The surface we are looking at belongs to a DNA-packaging protein. It is mostly helical: one helix presents alanine, valine and leucine side chains among polar and charged neighbours, while a second helical stretch and the chain's tail lie alongside. The binder covering it is an antibody Fv.

Here is the target: MAVGDEYLASVRHSVRLSSTVHDGELTDLINAARADLVLGGVLEAKANDETDPLIKKAVTTYVKAEFGLDNEDADRLRASYKEQRNGLSLSDSYIAAEGG

And here is the starting design: VH: QVQLVQSGAEVKKPGASVKVSCKASGYTFTDDFINWMRQAPGQGLEWMGWILPSIDYATYADKFQGRVTFTLDTSISTAYMELSRLRSDDTAVYYCARLVPSITRRRIDKWGQGTLVTVSS VL: DVVMTQSPLSLPVTLGQPASISCRSSQSLLYIGGITDLHWYLQKPGQSPQLLIYLASNRYWGVPDRFSGSGSGTDFTLKISRVEAEDVGVYYCMQTLGFTHTFGQGTKLEIK

Folding the sequences together gives this model.
């Protein structure tokens, strides 16, 4: 799924940028977060749902953790992301029914 | 029947590139990850990275970063691995394998038959 | 990266006897929901690897019940209750925690 312009802008503002110069890196990080959610069992339709506030919070937390090389808060943000991912991966609304 | 069928053996010279294909059937191609591994003669298995077809997103093991590229053609359910600037120690059998994403059933369960790539002067 | 260490690297076994292979990880493989991201594979001579055990203890479809996996945290064991001739090959453990995946070095099981 392509990242929507409004979603990207929201994430850009969460890392306190106004310029679009880093949009390539931000798009990559958004897609990395989506892939990590799917790896843990979140349905891809849910991981790509730009209207879901819990997905958006998890993706935004991941991007805040991983954007830039000298992020003093990175460990705390990574732990927060993992807790959010864990909650999504254990929620019936976000995963496929186990077929067998 | 889930199957992954890889392209045939290749012989390459140092400095060349190789592109190995992996055609999937028997499942929804975009639901699952494709992992790539290799195995040099007489050696163990080595993970190269994976690609998630639904997002067209790939990650690579550090050792291969900058030399390997994973691509897709979803219209024919096929994944590709391209390794550039080949060296003699890239001689190996290359495998693709499906990873099923799930919290309770996560596993790499189906492997391609392997593609021997020989790099010799 | 998570380092996976197998022992022994060579395992000669008499037909009909039990076998045990150890795998140790450099960090805990505990994942979401108490799930352990450790898998076991067998590569028979001339073949692609095949899945035996996934998520530490779950036997894959079609795998004989003489194979079992156990362990948690960082220490894992694959057991074969009675070795048969078809069990010859190289056994690998693999971790799938997070983005990067790694294999153990392999354990070559041979009939002596």
């Amino acid at each position: 799924m392509a990242v929507g312009d409004e979603y990207l802008a929201s994430v850009r503002h969460s890392v306190r940028l106004s310029s679009t110069v880093h949009d390539g890196e931000l798009t990559d990080l958004i897609n990395a977060a989506r892939a990590d959610l799917v790896l843990g069992g979140v349905l891809e339709a849910k991981a790509n749902d730009e209207t879901d506030p819990l997905i958006k919070k998890a993706v935004t937390t991941y991007v805040k953790a991983e954007f830039g090389l000298d992020n003093e808060d990175a460990d705390r943000l990574r732990a927060s992301y993992k807790e959010q991912r864990n909650g999504l991966s254990l929620s019936d609304s976000y995963i496929a029914a186990e077929g067998g | 029947q889930v199957q992954l069928v890889q392209s045939g053996a290749e012989v390459k010279k140092p400095g060349a590139s190789v592109k190995v294909s992996c055609k999937a059937s028997g499942y929804t191609f975009t639901d699952d990850f494709i992992n790539w591994m290799r195995q040099a003669p007489g050696q163990g298995l080595e993970w190269m990275g994976w690609i998630l077809p639904s997002i067209d997103y790939a990650t690579y093991a550090d050792k291969f970063q900058g030399r390997v590229t994973f691509t897709l053609d979803t219209s024919i359910s096929t994944a590709y691995m391209e390794l550039s600037r080949l060296r003699s120690d890239d001689t190996a059998v290359y495998y693709c394998a499906r990873l099923v994403p799930s919290i309770t059933r996560r596993r790499i369960d189906k492997w391609g038959q392997g593609t021997l790539v020989t790099v010799s002067s | 990266d998570v380092v996976m260490t197998q022992s022994p690297l060579s395992l000669p076994v008499t037909l009909g006897q039990p076998a045990s292979i150890s795998c140790r990880s450099s960090q805990s493989l505990l994942y979401i929901g108490g799930i352990t991201d450790l898998h076991w594979y067998l590569q028979k001579p001339g073949q692609s690897p095949q899945l035996l055990i996934y998520l530490a203890s779950n036997r894959y479809w079609g795998v004989p019940d003489r194979f079992s996996g156990s362990g948690s945290g960082t220490d894992f064991t694959l057991k074969i209750s009675r070795v048969e001739a078809e069990d010859v090959g190289v056994y690998y453990c693999m971790q799938t925690l997070g983005f990067t995946h790694t294999f153990g070095q392999g354990t070559k099981l041979e009939i002596k």

All the structures and binding changes we discuss are computed predictions, not measurements. H: and L: mark the binder's heavy and light chains, and target residues carry no prefix. Numbering runs sequentially along each chain and follows no antibody scheme.

At the start, H:F33, H:W50, H:L52 and H:P101 cover the nonpolar patch of A35, V38 and L39, with H:Y57 and L:F99 around A32. CDR-L1 lies near R85, and CDR-H3 reaches E98. We compare each variant with the reference, the best design so far.

## Variant 1: L:F99R

L:F99R is predicted to bind far worse than the start. This CDR-L3 phenylalanine rests against A32 and D36. Arginine might seem a natural partner for the aspartate, but the variant has no reliable pose, which suggests that the ring's packing matters more.

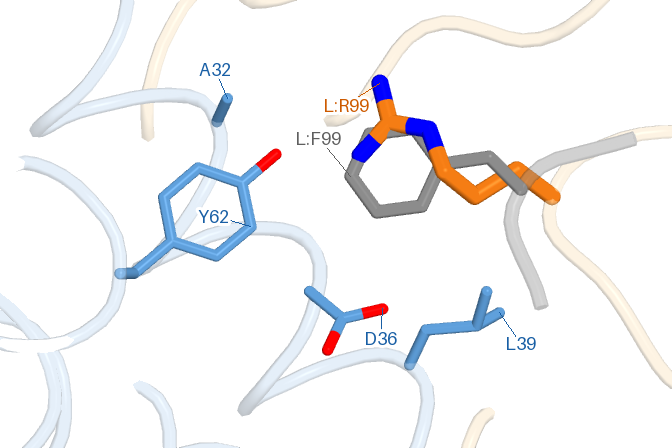
L:F99R beside A32, D36 and L39, with the old side chain in gray, the new one in orange and target residues in blue. In every panel, a dashed line is a polar contact in that particular model; some don't hold up in repeat predictions, and the text doesn't count them.

## Variant 2: H:Y57R

The calculation strongly disfavors H:Y57R. The CDR-H2 tyrosine lies across N31, A32 and A35. We cannot place the variant with confidence, but small alanines plausibly suit a flat ring better than a flexible, charged chain.

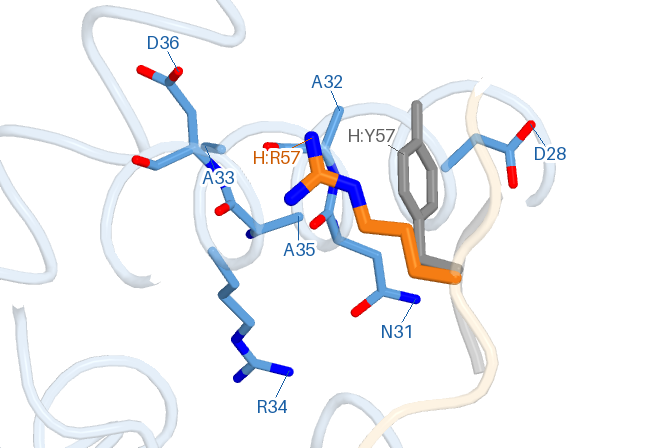
H:Y57R laid onto the reference pose, near N31, A32 and A35.

## Variant 3: H:L52I and L:Y31K

Together, H:L52I and L:Y31K rank far worse. The leucine covers A35 and V38, and the tyrosine meets G40 and R85. Altered branching could spoil the fit, or lysine could repel R85, but the new pose is too uncertain to say.

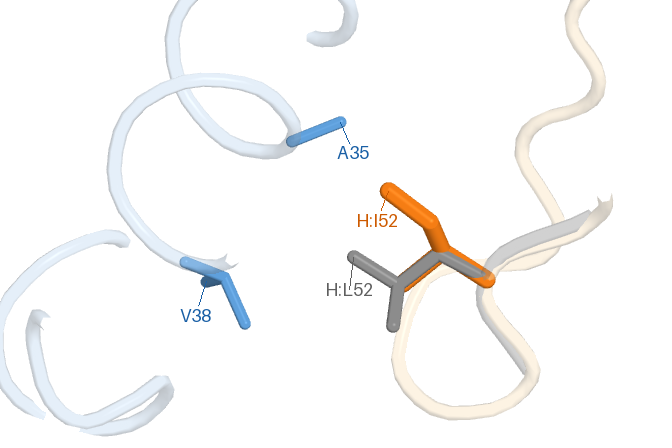
H:L52I superimposed on the reference pose, with A35 and V38.

## Variant 4: H:F33L and H:L99N

H:F33L with H:L99N is predicted to destabilize the complex greatly. The CDR-H1 ring sits on V38 and L39, while H:L99 just grazes L39. No dependable pose emerges. Both edits remove nonpolar surface near L39, so either could be responsible.

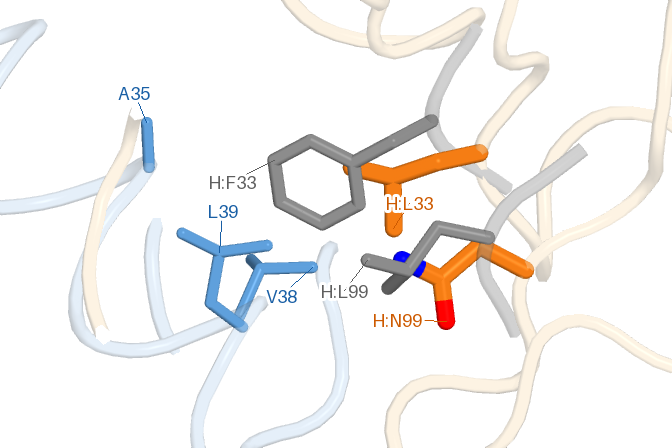
H:F33L and H:L99N with A35, V38 and L39.

## Variant 5: H:I55V and H:R106K

H:I55V plus H:R106K is predicted to bind better, and becomes our reference. In CDR-H2, valine keeps isoleucine's contacts with N31 and R34. In CDR-H3, lysine loses arginine's hydrogen bond to the L39 backbone and only brushes that residue. Meanwhile, H:S54 gains a backbone hydrogen bond to N48. Perhaps CDR-H2 settles more comfortably, though we cannot credit either edit alone.

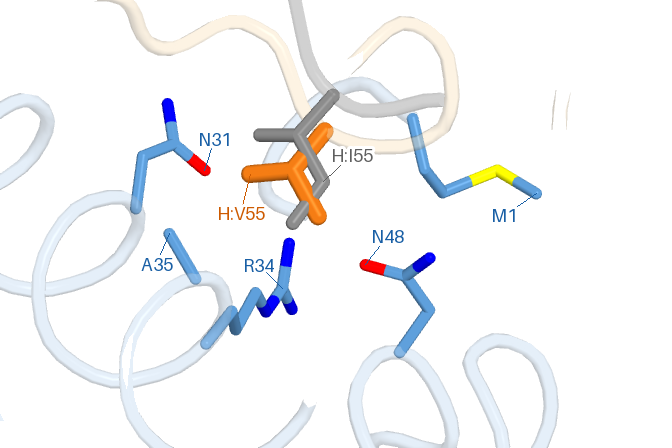
H:I55V with N31, R34 and N48.

## Variant 6: H:R105K and L:Y31K

Much weaker binding is predicted for H:R105K with L:Y31K. In the reference, the arginine forms a salt bridge with E98 and the tyrosine leans on G40; the new contacts are uncertain. Both variants containing L:Y31K fare badly, which casts suspicion on that edit without isolating it.

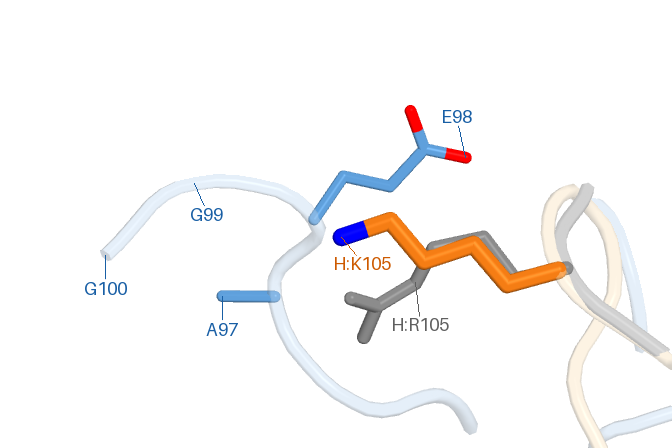
H:R105K beside the target stretch from A97 to G100.

## Variant 7: H:T30S and H:P101V

The pair H:T30S and H:P101V is heavily disfavored by the calculation. The threonine hardly reaches E44, whereas the proline fits against V38 and L39. Losing proline's rigid ring may unsettle CDR-H3, but we have no trustworthy pose and cannot separate the edits.

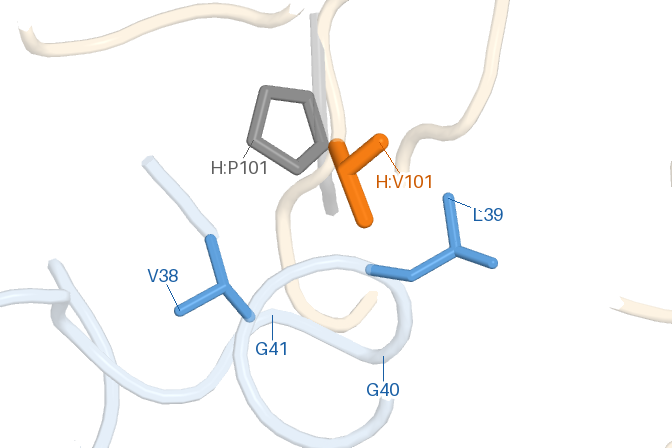
H:P101V overlaid on the reference pose, near V38 and L39.

## Variant 8: H:D31H

H:D31H is predicted to stabilize the complex, so we carry it forward. The CDR-H1 aspartate puts a negative charge near E44, which is also negative. Histidine instead hydrogen-bonds to E44 and packs against it. This single edit probably helps by replacing a repulsion with a compatible polar contact.

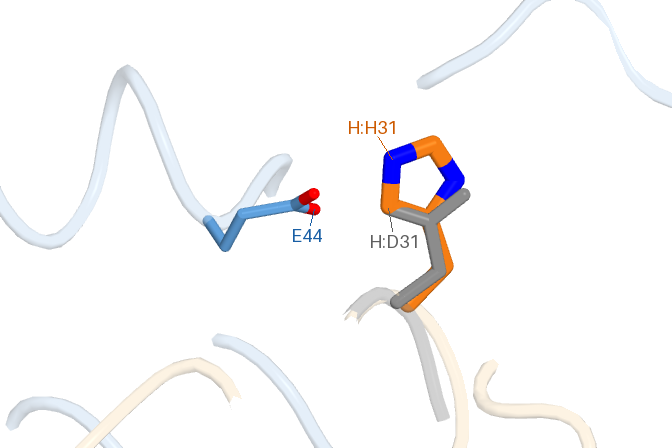
H:D31H next to E44.

## Variant 9: H:I103V and L:Y31F

H:I103V with L:Y31F ranks about the same, and the reference stays. Valine keeps the S89 contact and trades L90 for I95. Phenylalanine still covers G40, suggesting that tyrosine's hydroxyl is dispensable here. Elsewhere, H:L99 takes over from H:P101 against L39, and L:I32 leaves R85.

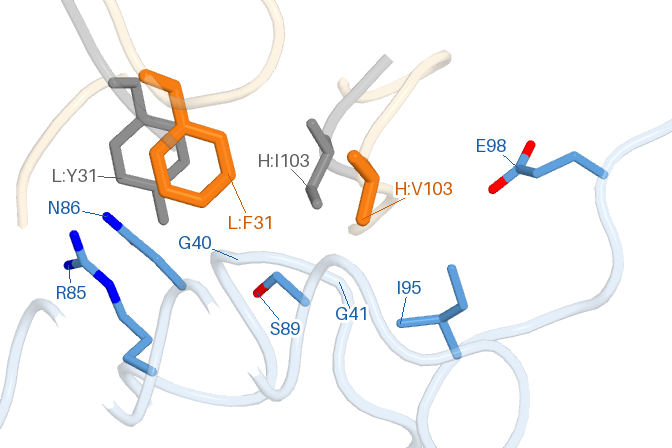
H:I103V and L:Y31F with G40, S89 and I95.

## Variant 10: H:V55D and L:I32E

Combining H:V55D and L:I32E gives far worse predicted binding. The valine touches N31 and R34, and the isoleucine spans R85, N86, S89 and L90. Nearby arginines make acids look attractive, yet no convincing pose results. The likely cost is lost nonpolar packing, along with stripping water from the new charges.

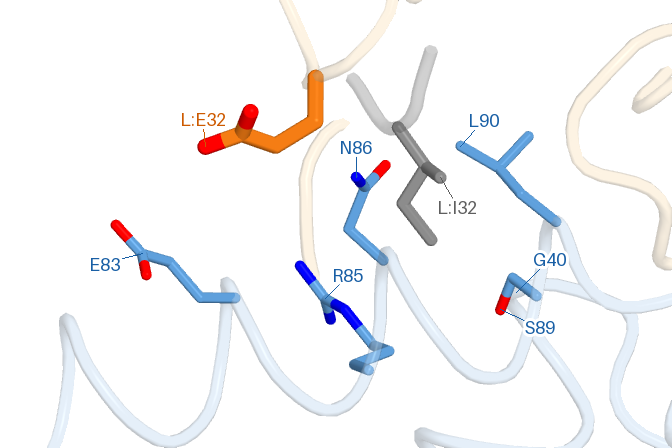
L:I32E among R85, N86, S89 and L90.

## Variant 11: H:D56Y and H:P101F

H:D56Y and H:P101F rank much worse than the reference. The aspartate only skims M1 and N31, while the proline sits on V38 and L39. The variant's placement is unreliable. Phenylalanine, like valine earlier, may fail to reproduce proline's shape and constraint, although each comes with another edit.

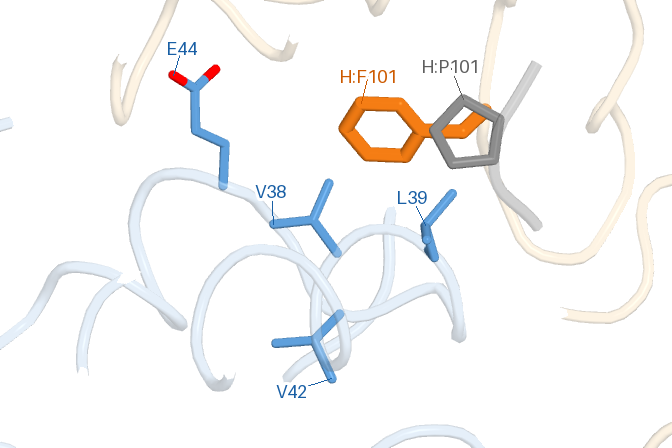
H:P101F with V38, L39, V42 and E44.

## Variant 12: H:F33I and L:G98S

The calculation disfavors H:F33I with L:G98S. Isoleucine retains the ring's contact with L39 but loses V38. The serine, like the glycine before it, scarcely meets L39. H:R105 recovers its salt bridge to E98, missing in the current reference, but apparently that does not compensate.

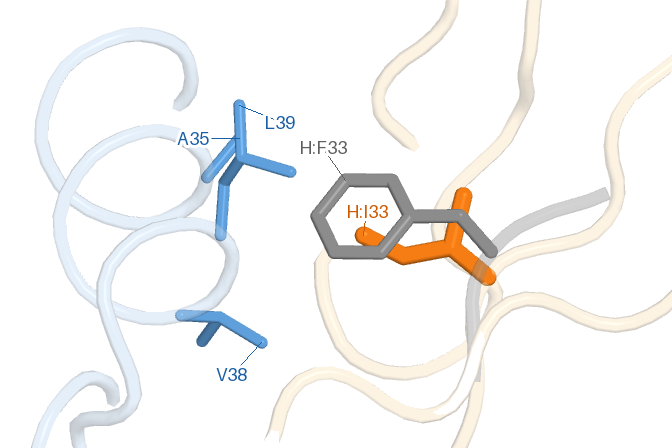
H:F33I near A35, V38 and L39.

## Variant 13: H:F33M

On its own, H:F33M is predicted to bind more weakly. Again L39 stays covered and the V38 contact goes, although L:F99 picks up A35. Alongside the leucine and isoleucine variants, this suggests that being hydrophobic is not enough: the position seems to need the ring's breadth.

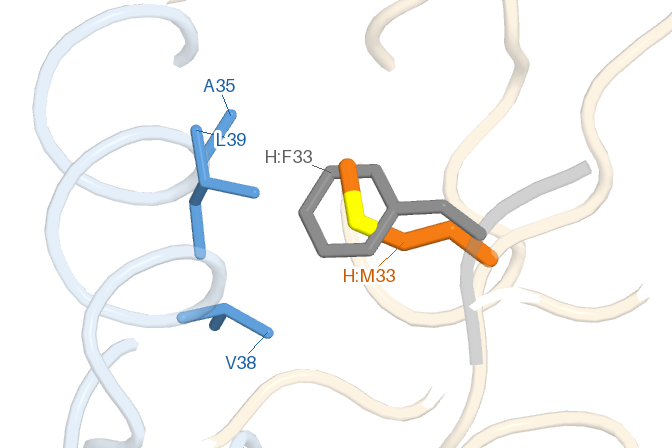
H:F33M beside A35, V38 and L39.

## Variant 14: H:T30P

H:T30P ranks worse. Both residues make only glancing contact with E44, and over on the light chain L:I32 loses its packing against R85. Proline may strain CDR-H1, but the local contacts do not explain the result.

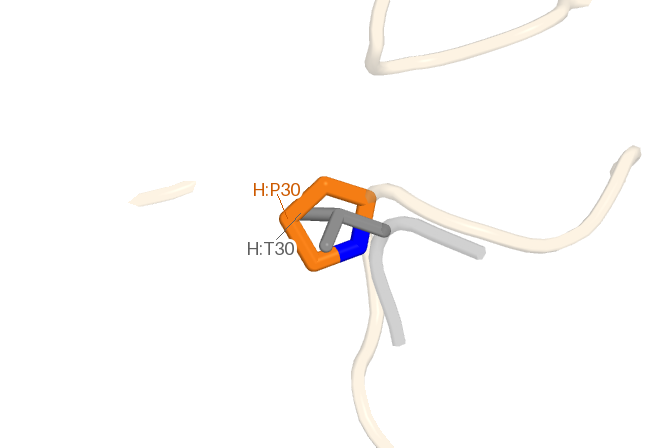
H:T30P, with no target residue close enough to draw.

## Variant 15: H:S54G and H:I103V

H:S54G with H:I103V is predicted to bind more tightly, and both edits stay. Glycine gives up serine's packing against E44 but keeps the backbone hydrogen bond to N48. Where isoleucine rests on S89 and L90, valine merely grazes G40 and S89. H:H31 also stops packing against E44. In return, H:S102 gains a backbone-to-backbone hydrogen bond with L39, and H:R105 regains its E98 salt bridge. Smaller side chains may let the loops reseat. H:I103V also appears in the neutral variant 9, but neither edit is tested alone.

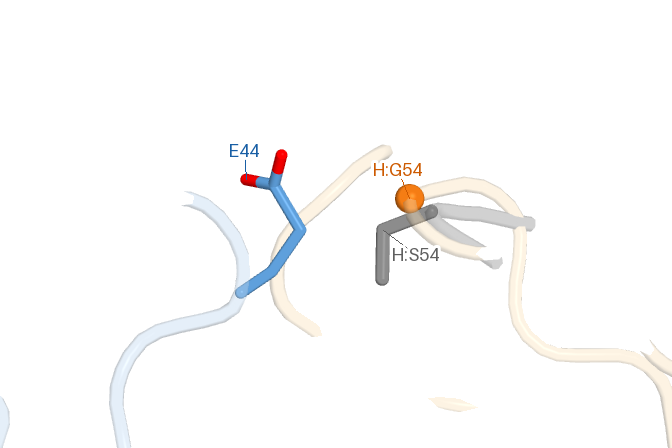
H:S54G near E44.

## What this target wants

Variant 15 is the best overall and ranks far better than the start. It carries H:D31H, H:S54G, H:I55V, H:I103V and H:R106K, and its interface is confidently predicted.

Here is its sequence: VH: QVQLVQSGAEVKKPGASVKVSCKASGYTFTHDFINWMRQAPGQGLEWMGWILPGVDYATYADKFQGRVTFTLDTSISTAYMELSRLRSDDTAVYYCARLVPSVTRKRIDKWGQGTLVTVSS VL: DVVMTQSPLSLPVTLGQPASISCRSSQSLLYIGGITDLHWYLQKPGQSPQLLIYLASNRYWGVPDRFSGSGSGTDFTLKISRVEAEDVGVYYCMQTLGFTHTFGQGTKLEIK

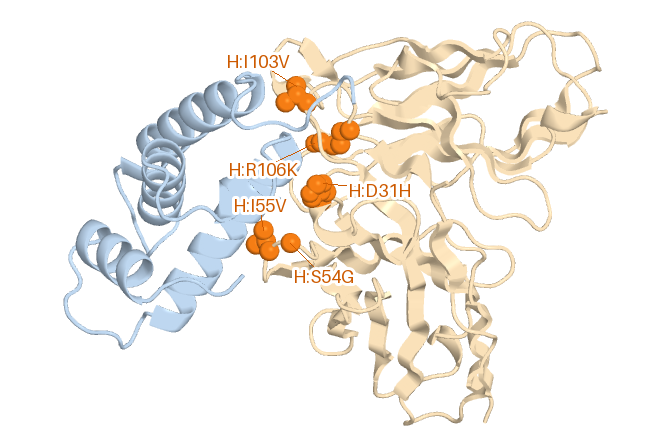
The whole final complex, with the target in pale blue, the binder in pale orange and side chains changed from the start as orange spheres.

The predictions favor a shaped, nonpolar cover over the helix from A32 to L39. That means aromatic rings at H:F33, H:W50, H:Y57 and L:F99, supported by H:L52 and the compact H:P101. Single edits make the clearest case for H:F33, H:Y57 and L:F99.

Around that core, they favor small residues at H:G54 and H:V55, backbone hydrogen bonds to N31, L39 and N48, and H:R105 paired with E98. Near E44, histidine is preferred to aspartate. In CDR-L1, the better-ranked designs keep a ring at L:Y31 and a nonpolar L:I32, though that evidence comes from paired edits.

What they discourage is swapping packing residues for charged ones, even when an opposite charge is nearby, giving up the ring that spans V38 and L39, or putting proline at H:T30.